# Nanobody substitutions against a DUF982 domain-containing protein

The target is a DUF982 domain-containing protein from Rhizobiaceae.

Target sequence: MKAAEWSKVVWLEIGDGNPTRIRVSNSRQAAECLLERWSRKNNRAYKHAVMGCSRALKGLISDEIARIFLVEAAKQANYSFTVTKNENSVSKLEAEIAAITDQLLAAERAQISAH

Starting nanobody, numbered sequentially rather than by an antibody scheme: QVQLQESGGGLVQPGGSLRLSCAASGSISSDNIMGWYRQTPGNQRELVATIFTGGITDYADSLKGRFTISRENAENTVYLQMNSLKPEDTAIYYCKYLDLGSDFYDDEYWGQGTQVTVSS

Computed backbone of the complex, before any changes:
């Protein structure tokens, strides 16, 4: 599994002199970034981020914890970053409420039309 | 192999407090996550709280503020302080150990569980 969207997006700037801005919003993107884009890999914060993303992708820890590990790795690497709310993130409960609400509205519309 | 010894469960009145502990022994890595999940009959285990050896914590949103996880790394022991207990907190509480030391091992371990009952 599982590239569940984080509740927050991490925007990283990686690259000395001419940094590339990278959007990371799930644990798969974080793992890819750590493996393909990271330049400073010989430290424990990097190792924790790689292992945290691995465990999150297996469903063994929450994806939000993987995000925190990524931020700590970015701090250790001295990369610039910002963290913003993820507008694409929906909790399981919120998704269930939205689905129930849609069903109720559809039933109400059908009832109005039948009168 | 990792062995987990849980303690601290029992019967308590609503509004009361309990403190659970879980000691890990055996082949313990320097980087791990320990914590607690709970289960009621007919439901899957749900997260209560976890704590990384480096201090990062994760809580179920509904329990934040009432429950506090802490750990003593020298003893590989985690503690769950449960305050303001409600009848809906009644469950079997399972200790979990997750290894972060090597990607080559499937290193999730569970305790046998301890019953917490909140009832007047």
């Amino acid at each position: 599994m599982k590239a569940a969207e984080w509740s927050k997006v991490v925007w990283l700037e990686i690259g000395d002199g001419n940094p590339t801005r990278i959007r990371v919003s799930n644990s798969r993107q974080a793992a890819e970034c750590l493996l393909e884009r990271w330049s400073r890999k010989n430290n424990r914060a990097y190792k924790h981020a790689v292992m945290g993303c691995s465990r999150a992708l297996k469903g063994l820890i929450s994806d939000e914890i993987a995000r925190i590990f990524l931020v700590e790795a970015a701090k250790q690497a001295n990369y610039s970053f910002t963290v913003t709310k993820n507008e694409n993130s929906v909790s399981k409960l919120e998704a269930e409420i939205a689905a129930i609400t849609d069903q109720l509205l559809a039933a109400e519309r059908a009832q109005i039309s039948a009168h | 192999q990792v062995q987990l010894q849980e303690s601290g469960g029992g019967l308590v009145q609503p509004g009361g407090s309990l403190r659970l502990s879980c000691a890990a022994s055996g082949s313990i890595s320097s980087d791990n996550i320990m914590g607690w999940y709970r289960q009621t009959p007919g439901n899957q285990r749900e997260l209560v709280a976890t704590i990384f050896t480096g201090g990062i914590t994760d809580y179920a949103d509904s329990l934040k503020g009432r429950f506090t996880i802490s750990r003593e790394n020298a003893e590989n022991t985690v503690y769950l302080q449960m305050n303001s207990l409600k009848p809906e907190d009644t469950a079997i509480y399972y200790c979990k150990y997750l290894d972060l030391g090597s990607d080559f091992y499937d290193d999730e371990y569970w305790g046998q569980g301890t019953q917490v009952t909140v009832s007047s």

All structures and binding effects here are computed, and none has been tested experimentally.

## 1. S102V

S102V yields a binder predicted to grip the target about as firmly as the starting design, our initial reference. Ser102 in the binder's CDR3 makes a backbone hydrogen bond to target Arg55. Valine loses that bond and only grazes target Met51, an exchange that seems to matter little.

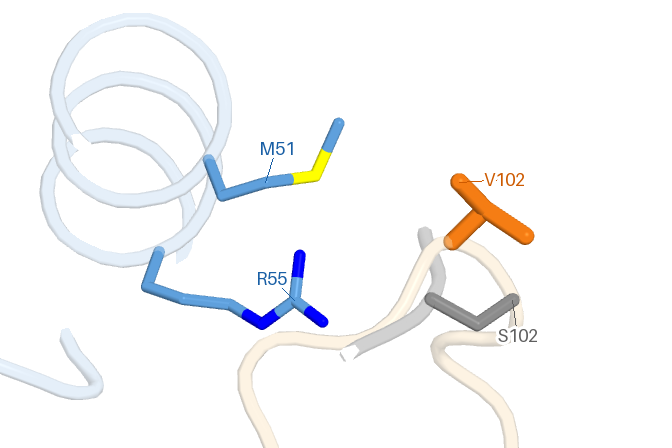
S102V near target Met51 and Arg55, with the old side chain gray, the new one orange and target residues blue. Dashes in these pictures mark polar contacts in a single prediction; some don't hold up in repeat predictions, and the text doesn't count them.

## 2. L98S

The predicted outcome for L98S, compared with the reference, is a large loss. Leu98 in CDR3 rests against target Arg55 and Leu60, whereas the serine variant has no reliable docking position. A small polar side chain probably cannot replace leucine's hydrophobic bulk.

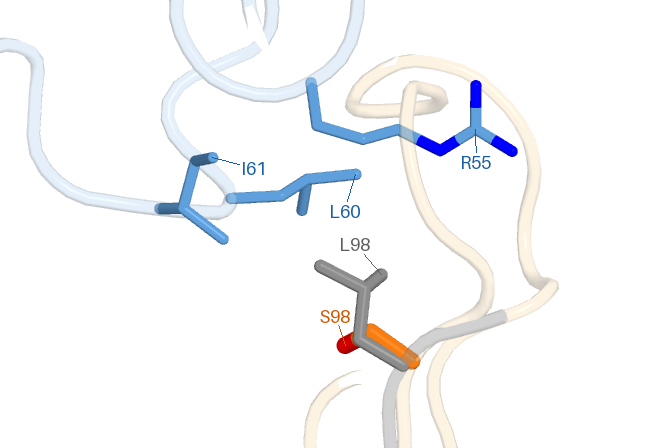
L98S overlaid on the earlier design's pose, with target Arg55, Leu60 and Ile61.

## 3. L100K

Relative to the reference, L100K makes the nanobody a poorer binder in the model. Leu100 in CDR3 lies against target Met51 and Arg55. The lysine variant cannot be placed with confidence, plausibly because it brings a positive charge to a greasy spot beside an arginine.

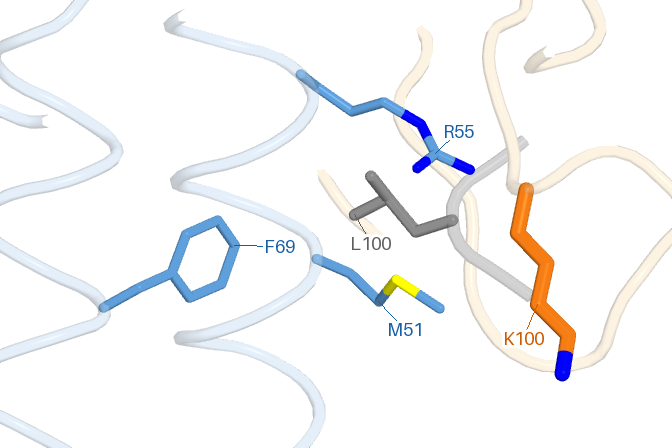
L100K overlaid on the earlier design's pose, with target Met51, Arg55 and Phe69.

## 4. I56R

Swapped into the reference, I56R severely impairs predicted binding. Ile56 in CDR2 covers a hydrophobic helical patch formed by target Ile65, Ile68 and Phe69. No dependable pose emerges with arginine, whose length and charge likely suit that surface poorly.

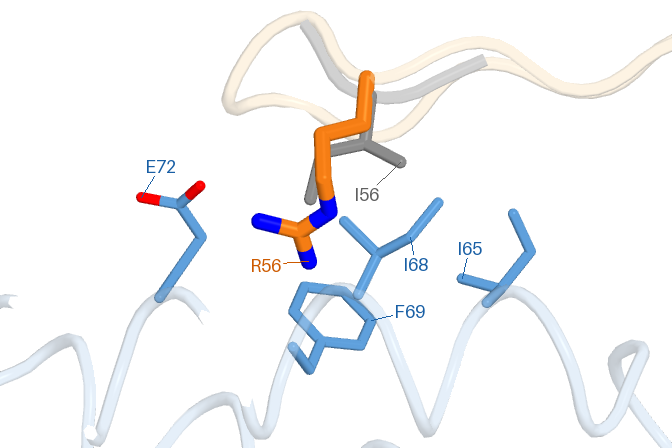
I56R overlaid on the earlier design's pose, with target Ile65, Ile68, Phe69 and Glu72.

## 5. I56L

I56L greatly weakens predicted binding. Leucine matches isoleucine in size and is similarly hydrophobic, yet the modeled complex again becomes uncertain. This suggests that the target's Ile65, Ile68 and Phe69 patch selects for shape too, perhaps for isoleucine's branch close to the backbone.

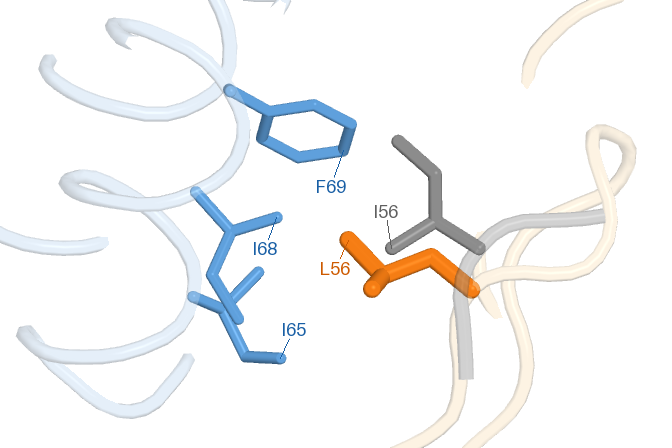
S­ide-chain view of I56L beside target Ile65, Ile68 and Phe69.

## 6. S102F

S102F yields a binder expected to grip the target more firmly than the reference. The serine's backbone hydrogen bond to target Arg55 gives way to phenylalanine packing against target Met51. The larger ring presumably buries surface that valine could hardly reach. Elsewhere, binder Asp58 now sits near the like-charged target Glu64. This variant becomes the reference.

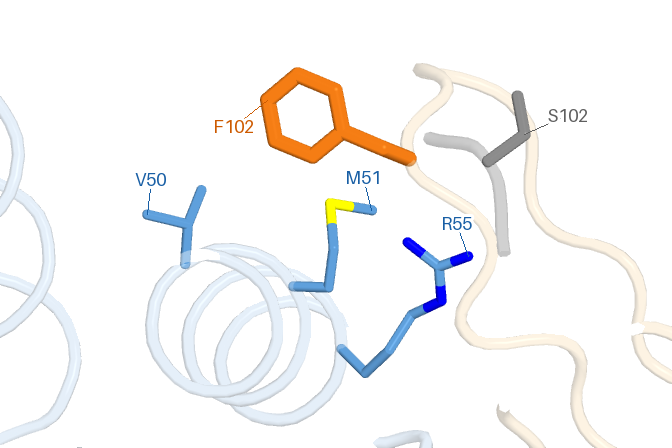
S102F with target Val50, Met51 and Arg55.

## 7. E108I

For E108I, the computed outcome against the new reference is a loss. Glu108 in CDR3 leans on target Leu60, and so does isoleucine. A hydrophobic residue might seem the better neighbor for leucine, and the contacts don't explain why it fares worse.

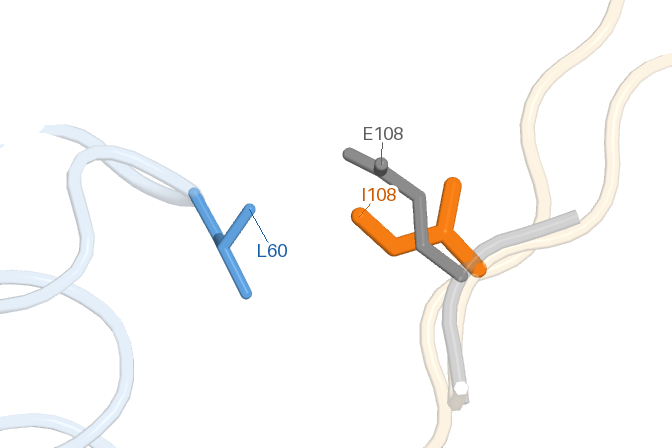
E108I beside target Leu60.

## 8. D58H

Relative to the reference, D58H makes a poorer predicted binder. Asp58 in CDR2 hydrogen-bonds to target Ser62 and touches Ile65, though it lies near the target's acidic Glu64. Histidine removes that repulsion and packs against Glu64 and Ile65, but gives up the Ser62 bond. The short aspartate may simply fit this spot better.

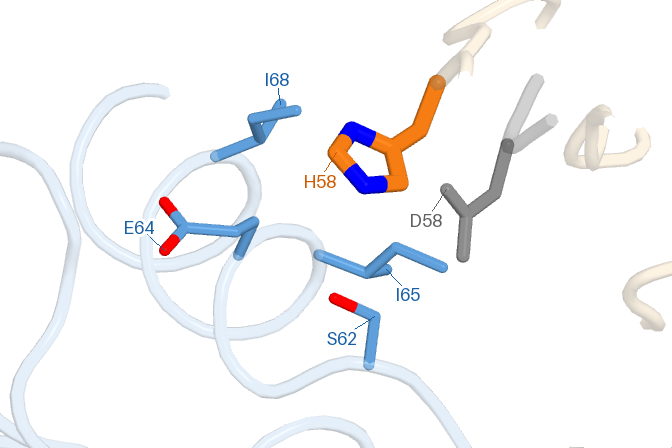
D58H among target Ser62, Glu64, Ile65 and Ile68.

## 9. D58Q

Introduced into the reference, D58Q sharply impairs modeled binding. Glutamine keeps a hydrogen bond to target Ser62, adds one to Glu64, and packs against Glu64 and Ile65. These attractive-looking contacts don't account for the result. They do indicate that bonding to Ser62 is not enough, so aspartate's size or charge may matter.

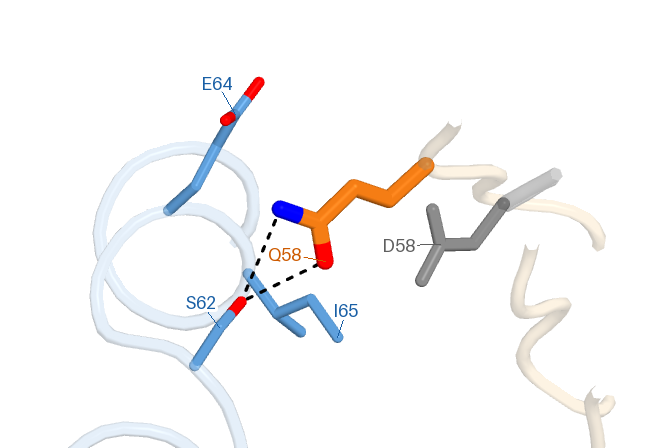
D58Q with target Ser62, Glu64 and Ile65.

## 10. S30Y

S30Y leaves predicted binding essentially unchanged. Ser30 in CDR1 just brushes target Arg44, while tyrosine packs against it. Aromatic rings often pair well with arginine, but this contact may be too peripheral to help. Ser30 stays.

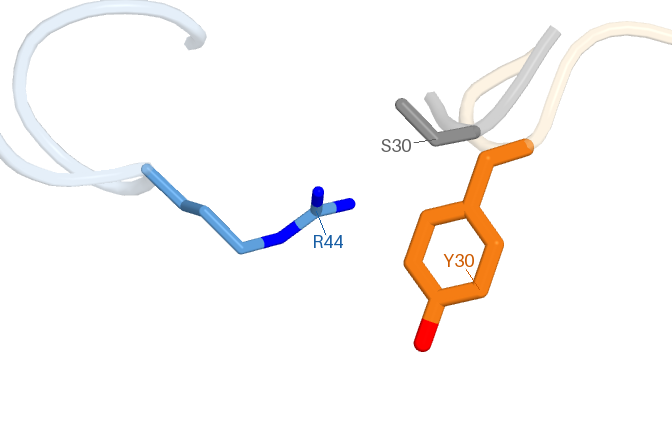
S30Y next to target Arg44.

## 11. L100M

L100M yields a binder that, in the model, holds the target more firmly than the reference. Leu100 at this point contacts target Met51, Arg55 and Phe69, and methionine keeps the same partners. Its flexible, uncharged chain may settle among them more comfortably. Binder Ile56 also regains packing against target Ile65, and binder Asp58 is no longer close to target Glu64, so the benefit could be partly indirect. Met100 is carried forward.

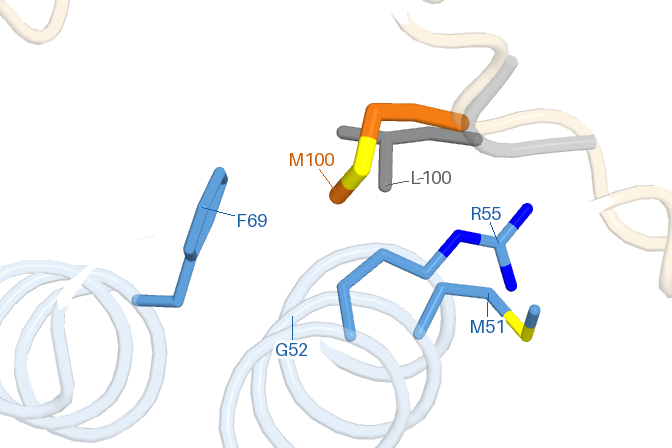
L100M among target Met51, Gly52, Arg55 and Phe69.

## 12. I33V

With the updated reference as the comparison, the predicted result of I33V is a loss. Ile33 in CDR1 makes only glancing contact with target Ile61, as does valine. The contacts offer no clear explanation, though the missing carbon may loosen local packing.

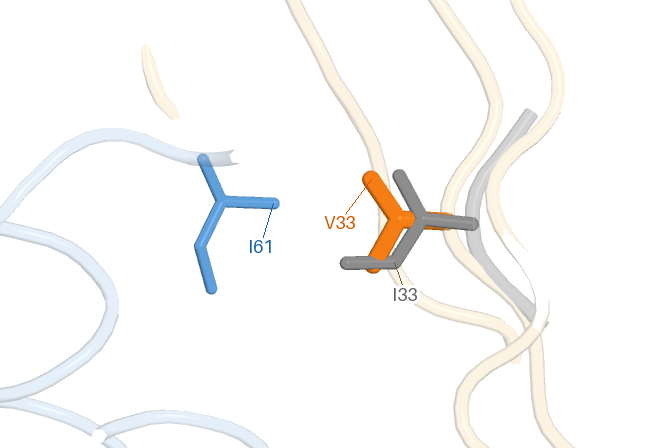
I33V near target Ile61.

## 13. F52Y

Relative to the reference, F52Y is predicted to make a far poorer binder. Phe52 in CDR2 nestles against target His48 and Phe69. Tyrosine adds only a hydroxyl, yet leaves no trustworthy pose, suggesting little room or no bonding partner for a polar group at the ring's tip.

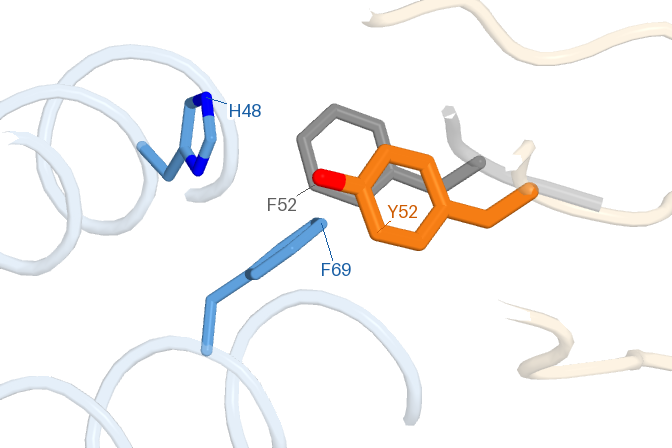
F52Y with target His48 and Phe69.

## 14. F52S

Placed in the reference, F52S badly impairs computed binding. Serine makes no lasting target contact in place of the ring's packing against His48 and Phe69. Binder Met100 also loses touch with target Phe69, so Phe52 may help organize a shared hydrophobic cluster.

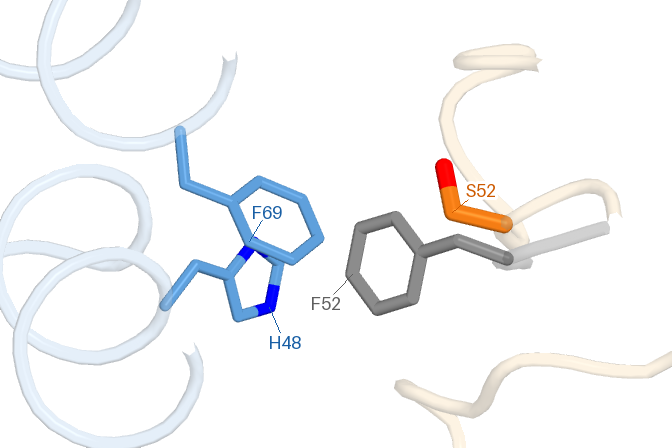
F52S with target His48 and Phe69.

## 15. M100E

M100E strongly weakens predicted binding. Met100 sits against target Met51, Arg55 and Phe69, while the glutamate variant finds no convincing binding mode, despite the opposite charge on Arg55. With lysine also unfavorable, the likely lesson is that this position needs a nonpolar side chain.

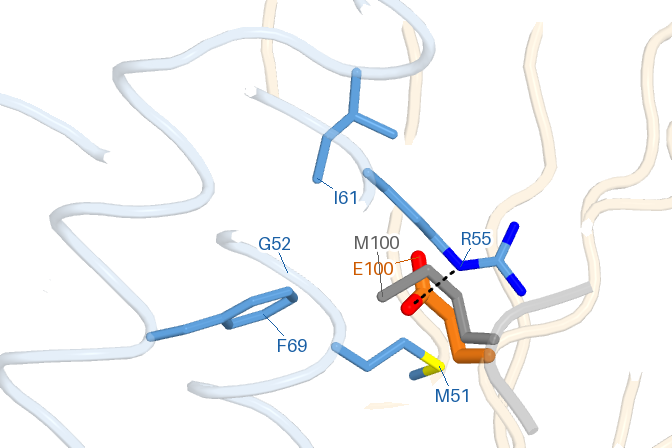
M100E among target Met51, Gly52, Arg55, Ile61 and Phe69.

## 16. D103L

D103L yields a binder predicted to grip the target more firmly than the reference. Asp103 in CDR3 formed a salt bridge with target Arg55 in the starting design, but has no persistent target contact in the current one. Leucine packs against target Met51 and hydrogen-bonds to Arg55 through the backbone.

Other binder contacts shift too. Asp99 gains a salt bridge to target Arg55, Gly101 a backbone hydrogen bond to target Lys47, and Ile33 packing against target Ile61. Meanwhile, Met100 stops packing against Arg55, and Phe102 against Met51. The gain probably reflects both the new hydrophobic contact and a resettled loop. This variant is the new reference.

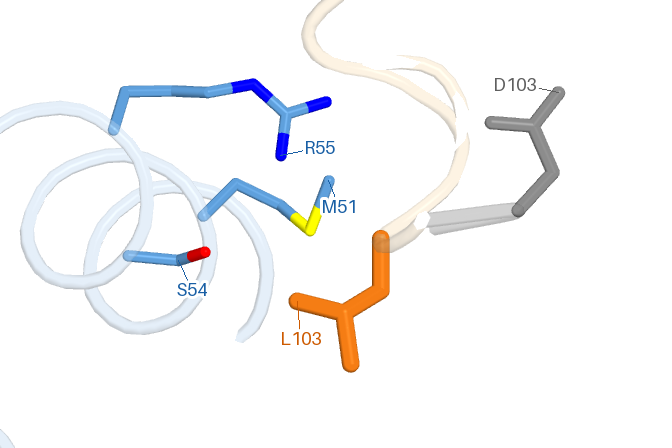
D103L with target Met51, Ser54 and Arg55, the old binder overlaid on the new pose.

## 17. F52D

The modeled outcome for F52D, set against the reference, is a heavy loss. Aspartate still touches target Phe69 but loses His48. Binder Ile33 picks up target Phe69 and binder Met100 regains target Arg55, while binder Asp106 stops packing against Arg55. These shifts apparently cannot make up for replacing a nonpolar ring with a small charged group.

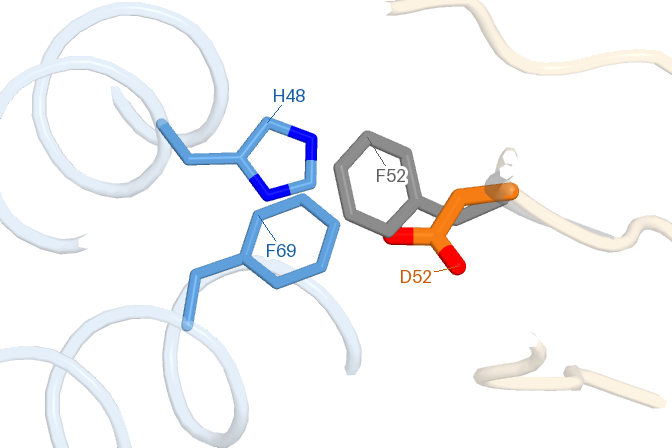
F52D with target His48 and Phe69, the old binder overlaid on the new pose.

## What the target wants from a binder

The best design is L100M+S102F+D103L, with a confidently modeled interface and much stronger predicted binding than the starting nanobody.

Final sequence: QVQLQESGGGLVQPGGSLRLSCAASGSISSDNIMGWYRQTPGNQRELVATIFTGGITDYADSLKGRFTISRENAENTVYLQMNSLKPEDTAIYYCKYLDMGFLFYDDEYWGQGTQVTVSS

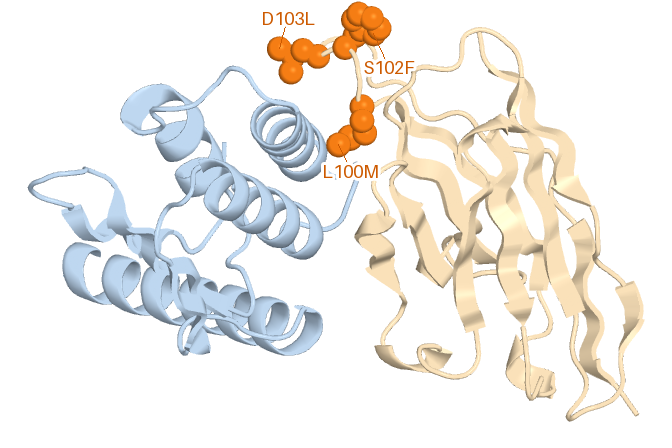
The final complex, with the target pale blue, the binder pale orange and side chains that differ from the start as orange spheres.

The predictions favor a closely fitted hydrophobic core. Binder Phe52 belongs against target His48 and Phe69, Ile56 against target Ile65, Ile68 and Phe69, and Leu98 against target Arg55 and Leu60. Every replacement tried at these positions is very costly in the models, even the conservative F52Y and I56L.

The predicted gains come from nonpolar side chains in CDR3, around target Met51. Binder Met100 and Leu103 pack against it. Phe102 helped when introduced, although its final contact is a backbone hydrogen bond to target Arg55.

Polar contacts complete the modeled interface. Binder Asp58, preferred over histidine and glutamine, bonds to target Ser62. Binder Asp31, Asp99 and Asp106 form salt bridges with target Arg44, Arg55 and Lys58 respectively, and binder Lys96 bonds to the backbone of target Leu60, though these positions were never varied.

The predictions argue against either charge at binder position 100, shortening Ile33, or replacing Glu108 with isoleucine. They also caution against trusting added contacts alone, since S30Y and D58Q both gain some and neither improves computed binding.